A minibinder for a Coemansia core-binding domain protein

We start with a 64-residue helical minibinder, modelled against a core-binding (CB) domain-containing protein from Coemansia biformis. All structures and binding effects here come from computation, and none is an experimental measurement.

Target sequence: MLYTDIELQRAKDIVETCDTVSPRTKGCYSSRIATWIHFCNTCCSGDDLITEQRLADYVEWLVSSGTAEHIRQGTTHIQQVIRNQLHGVMCYWRIQNGGRTDVSDPRQGPIFAEKWQQIAGHYSHLY

Starting design: PLTPRIRELLRRFRPIAEELARRYDAWEADDAQMYAAADRFAEENGASDEELEALYGLVDELTS

Backbone model:
């Protein structure tokens, strides 16, 4: 189970507050944010704050829980599946930060970059 | 279906979409920007709804 109906509905409500997202993008972002909320409920006691450390933990969880493989379709690489999930989660990050410009993109930080390289090396020969 | 016009629109859009996909992979662009580029390209070329869906399909391909 990727997420509950309650988690999905919460994600849909979040995406509806994002004025710059087209209807096509809202559909795929809802699923990606619901998966993030499920991770937070499972591993973070429901605290869904998006930080660099938590995104690194999320990447590891997507791999270790088998969630990324469950989402994967066709010949898409696992790292690409994870990349797509994170693009959706960043819609929620922007909402959490209220458009503040003094907060750096957590995907650009060194903690996340190290985890991202580890995932790339781990899957390079499999997919 | 791939009409000759859809093929031509895809051919012309592909380099635009590929540059955005490189930025997407580098965390410098997101899905919303890629679909907006397809919308803009479609408007500039008088594309039908079916032709726009083909452009979206190329975005989907490049991010899958």
């Amino acid at each position: 189970m990727l997420y509950t109906d309650i988690e999905l509905q919460r994600a849909k409500d979040i995406v509806e507050t994002c004025d710059t997202v087209s209807p096509r993008t809202k559909g795929c972002y809802s699923s990606r944010i619901a998966t993030w909320i499920h991770f937070c409920n499972t591993c973070c006691s429901g605290d869904d704050l998006i930080t660099e450390q938590r995104l690194a933990d999320y990447v590891e969880w997507l791999v270790s829980s088998g969630t990324a493989e469950h989402i994967r379709q066709g010949t898409t690489h696992i790292q690409q599946v994870i990349r797509n999930q994170l693009h959706g989660v960043m819609c929620y990050w922007r909402i959490q930060n209220g458009g503040r410009t003094d907060v750096s993109d957590p995907r650009q930080g060194p903690i996340f970059a190290e985890k991202w390289q580890q995932i790339a090396g781990h899957y390079s020969h499999l997919y | 279906p791939l009409t000759p016009r859809i093929r031509e629109l895809l051919r012309r859009f592909r380099p635009i979409a590929e540059e955005l996909a490189r930025r997407y992979d580098a965390w410098e662009a997101d899905d919303a920007q890629m679909y907006a580029a397809a919308d803009r390209f479609a408007e500039e070329n008088g594309a039908s709804d079916e032709e726009l869906e083909a452009l979206y399909g190329l975005v989907d391909e490049l991010t899958s």

The binder lies against a largely helical, arginine-rich surface. From its first helix, Tyr24 hydrogen-bonds to target Asn84 and His87, while Asp25 forms a salt bridge with target Arg83. Trp27, in the following loop, nestles among target Arg83, Leu86, His87, Arg107, Phe112 and Trp116. On the second helix, Asp31 engages target Tyr29 and Arg32. Target Arg24 is surrounded by binder Tyr35, Glu53, Tyr56 and Asp60, and binder Thr63 makes backbone hydrogen bonds with target Gln80 and Asn84.

Each step is compared with the parent sequence, meaning the best design up to that point.

1. Gly57Asp is computed to be favorable. The glycine, on the binder's third helix, has no lasting contact with the target, whereas aspartate forms a salt bridge with target Arg24. An arginine can engage several oxygen-bearing side chains at once, so the added partner plausibly explains the gain. Asp57 joins the parent sequence.

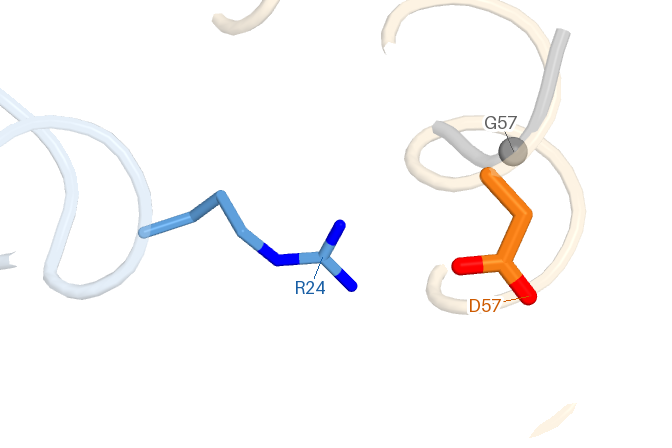
Gly57Asp beside target Arg24, with the old side chain in gray, the new in orange and target residues in blue. In every panel, a dashed line is a polar contact in that particular model; the text follows the consensus of the predictions, so the two can differ.

2. With Glu53Gln/Tyr56Leu, predicted binding is weaker. In the parent, both third-helix residues meet target Arg24, the glutamate through a salt bridge and the tyrosine by lying against it. The variant cannot be placed reliably on the target. Losing the charge, the aromatic ring or both could be responsible, and we keep neither substitution.

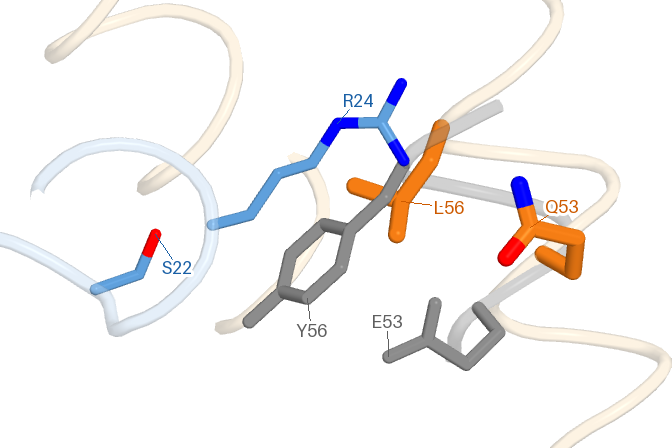
Glu53Gln/Tyr56Leu, shown with target Ser22 and Arg24.

3. Asp25Asn comes out about level in the prediction. This first-helix position gives up its salt bridge with target Arg83, but keeps its packing and backbone hydrogen bond there and adds a hydrogen bond to target Gln80. The new bond may make up for the lost charge. The parent retains Asp25.

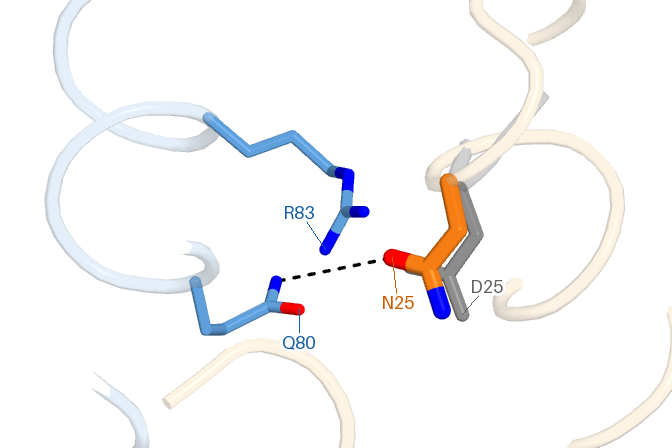
Asp25Asn with target Gln80 and Arg83.

4. Asp49Pro leaves predicted binding essentially unchanged. Neither residue makes a persistent target contact. Proline often disrupts helices, but this position lies near the start of the third helix, where its ring is more easily accommodated. The parent stays as it is.

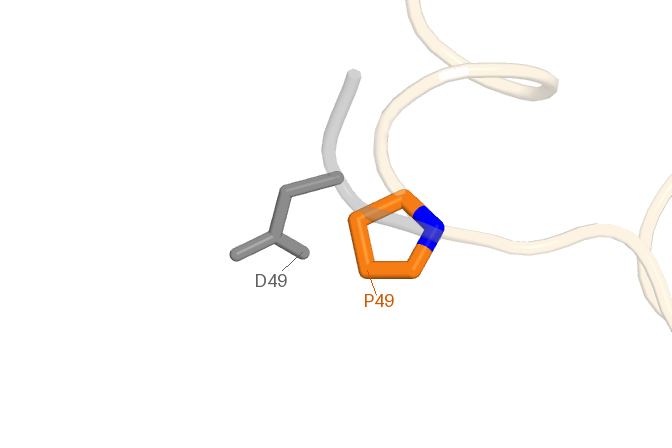
Asp49Pro, with no target residue near enough to draw.

5. Asp25Tyr comes out behind in the prediction. Tyrosine keeps the packing and backbone hydrogen bond with target Arg83 but loses the salt bridge. Since asparagine loses that bridge harmlessly, bulk is the likelier problem, and contacts do shift elsewhere. Binder Tyr24 trades its bond to target His87 for one to Gln80, and binder Ala32 settles against target Thr25 and Tyr29. Binder Asp31 stops packing against Tyr29, and Asp57 loses target Arg24. Aspartate stays.

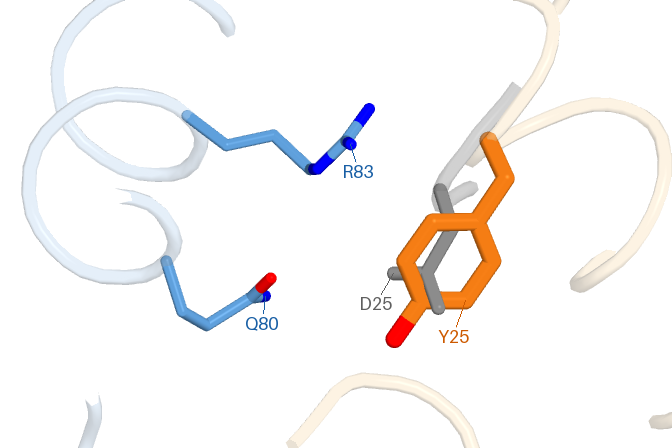
Asp25Tyr alongside target Gln80 and Arg83.

6. For Asp39Pro, predicted binding is much weaker. The aspartate only grazes target Ser22, yet with proline the model finds no dependable binding arrangement. This position lies well inside the second helix, where proline removes a backbone hydrogen-bond donor and may bend the structure supporting binder Asp31 and Tyr35. The substitution is dropped.

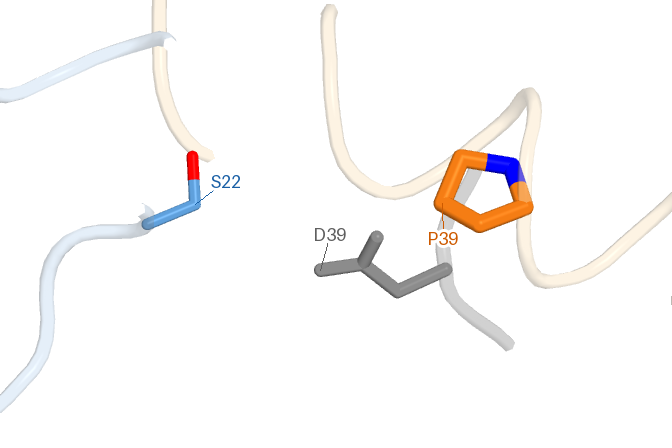
Asp39Pro near target Ser22.

7. Tyr35His is computed to be strongly favorable. In the parent, this second-helix tyrosine rests against target Arg24 and Thr25. Histidine preserves both contacts and adds a hydrogen bond to Thr25, while binder Asp31 now also touches target Cys28. The smaller ring, with nitrogens available for hydrogen bonding, probably lets the helix seat more snugly. His35 is carried forward.

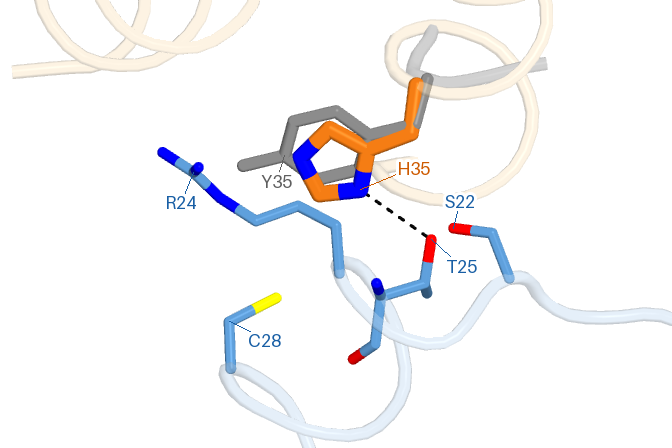
Tyr35His among target Ser22, Arg24, Thr25 and Cys28.

8. Asp39Gln/Thr63Ile comes out ahead in the prediction. Glutamine brushes target Ser22 just as aspartate does, and isoleucine, near the end of the third helix, keeps threonine's backbone hydrogen bonds with target Gln80 and Asn84. These contacts do not explain the gain, and neither substitution is tested alone. Both enter the parent sequence.

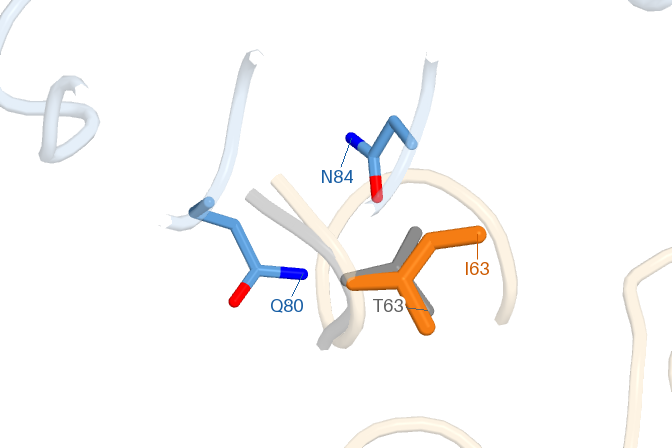
Thr63Ile with target Gln80 and Asn84.

9. Asp25Asn/Gln39Glu is computed to be roughly neutral. Binder Asn25 replaces the salt bridge with hydrogen bonds to target Gln80 and Arg83, and still lies against the arginine. Binder Glu39 turns a glancing contact with target Ser22 into a hydrogen bond. Additional hydrogen bonds need not help, perhaps because exposed polar groups are already well satisfied by water. Neither substitution is adopted.

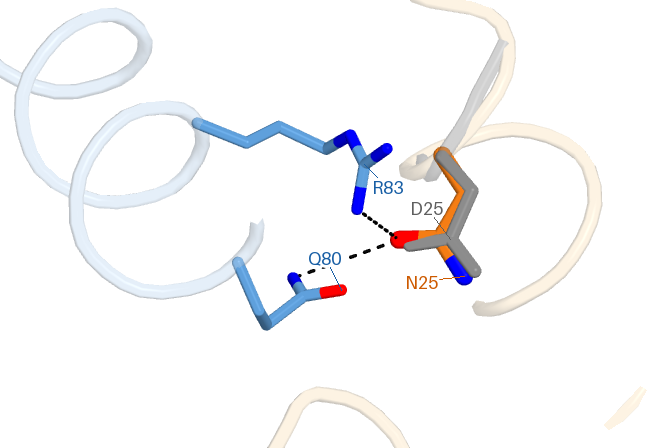
Asp25Asn next to target Gln80 and Arg83.

10. Ile6Gln makes no appreciable difference to predicted binding. This first-helix position has no regular contact with the target as either residue, which fits its tolerance of a swap from hydrophobic to polar. The parent keeps isoleucine.

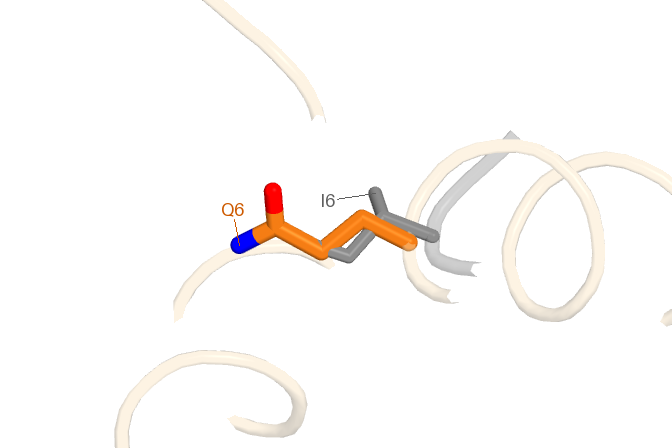
Ile6Gln, with no target residue within drawing range.

11. With Gln33Thr, the prediction is about even with the parent. Neither side chain at this second-helix position holds a target contact. Nearby, binder Asp30 comes to rest against target His87, with no evident benefit. Gln33 remains.

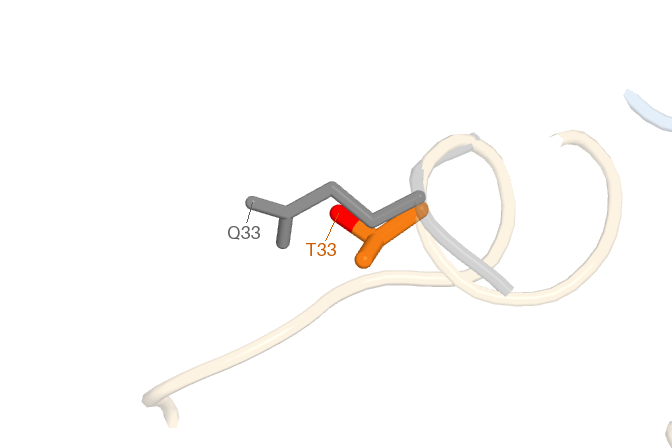
Gln33Thr, too far from the target for any of its residues to be drawn.

12. Tyr24Phe falls far behind in the prediction. The binder's tyrosine lies against target Arg83, Asn84 and His87, with a hydrogen bond to Asn84 and a backbone hydrogen bond to His87. Phenylalanine lacks only the hydroxyl, yet the complex can no longer be modelled with confidence. The hydroxyl probably anchors the ring through Asn84, so tyrosine stays.

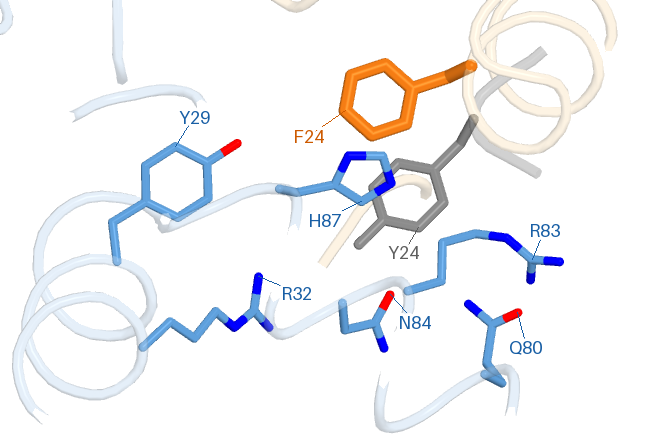
Tyr24Phe with target Tyr29, Arg32, Gln80, Arg83, Asn84 and His87.

13. Ala29Val has little computed effect. The position is in the binder's loop between the first two helices, and both residues only skim target His87. There seems to be room for valine but nothing more for it to grip. The parent is unchanged.

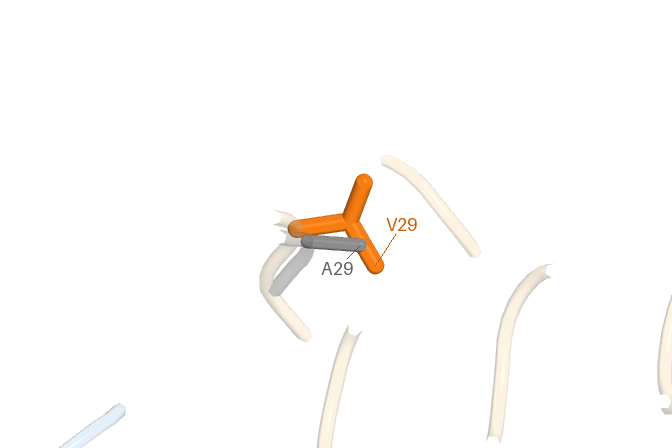
Ala29Val, with no target residue close enough to show.

14. Tyr24Arg/His35Tyr is computed to be highly unfavorable. The binder's new arginine keeps the hydrogen bonds to target Asn84 and His87, but no longer packs against Arg83 or Asn84 and brings positive charge close to target Arg32. Binder Tyr35 touches target Ser22, Arg24 and Thr25 but lacks histidine's hydrogen bond. Binder Trp27 gains a backbone bond to target Gln108, while Asp25 and Asp31 lose theirs to target Arg83 and Tyr29, and Asp31 leaves target Cys28. Undoing step 7 is probably costly in itself, so charge repulsion cannot be assigned the whole loss. Both substitutions are discarded.

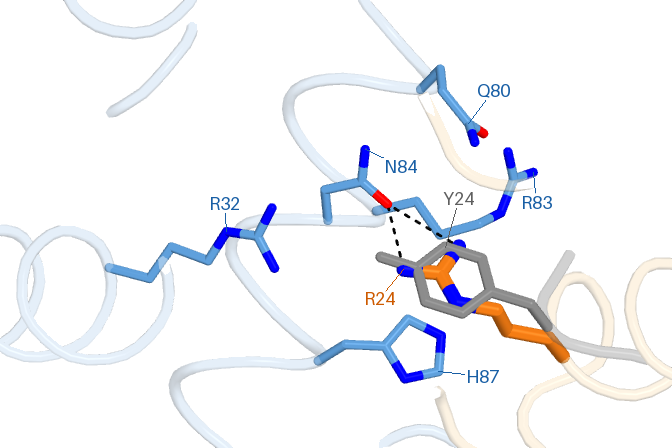
Tyr24Arg amid target Arg32, Gln80, Arg83, Asn84 and His87.

15. Ala29Leu weakens predicted binding. Like alanine and valine, leucine makes only marginal contact with target His87, but here binder Asp31 loses its contact with target Cys28. The longer side chain may nudge the loop in a way that valine does not. We keep alanine.

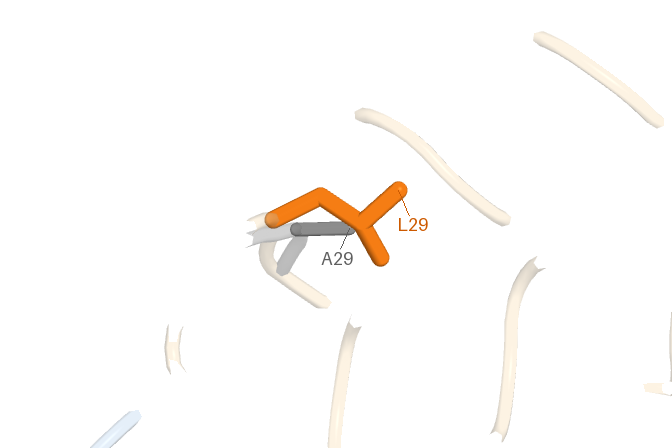
Ala29Leu, with no target residue near enough to appear.

16. Asp57Asn comes out on a par with the parent in the prediction. The salt bridge with target Arg24 becomes a hydrogen bond. Read with step 1, this suggests that a polar partner for the arginine matters more here than a full negative charge. Asp57 is retained.

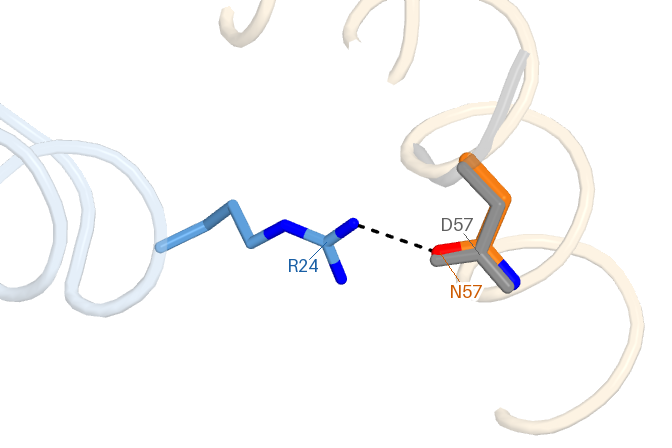
Asp57Asn beside target Arg24.

The best design overall is the one from step 8, carrying Tyr35His/Asp39Gln/Gly57Asp/Thr63Ile. Its predicted binding is much stronger than the starting design's, and its interface is modelled with confidence. That model also shows a salt bridge between binder Asp30 and target Arg94.

Final design: PLTPRIRELLRRFRPIAEELARRYDAWEADDAQMHAAAQRFAEENGASDEELEALYDLVDELIS

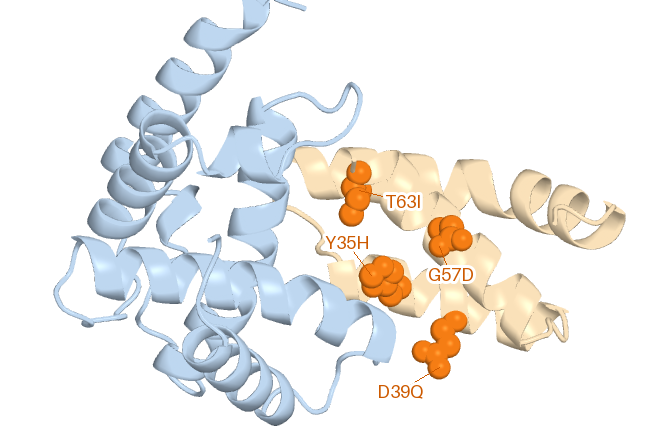
The final complex, with the target in pale blue, the binder in pale orange and side chains that differ from the start as orange spheres.

So what does this target want? The predictions favor tyrosine at binder position 24, with its hydroxyl available to target Asn84, and histidine at 35, hydrogen-bonded to target Thr25. Around target Arg24, they favor keeping the Glu53 and Tyr56 pair and adding aspartate or asparagine at 57. Position 25 suits the same two small polar residues, facing target Arg83. Binder Trp27, Asp31 and Asp60 supply aromatic packing and salt bridges, though none is varied, and Gln39 and Ile63 are favored as a pair.

The predictions argue against phenylalanine at binder position 24, and probably against positive charge there, close to target Arg32. They also disfavor a bulky ring at 25, leucine at 29 and proline within the second helix. Overall, they favor well-fitted aromatic rings supported by acidic or polar partners for the target's arginines.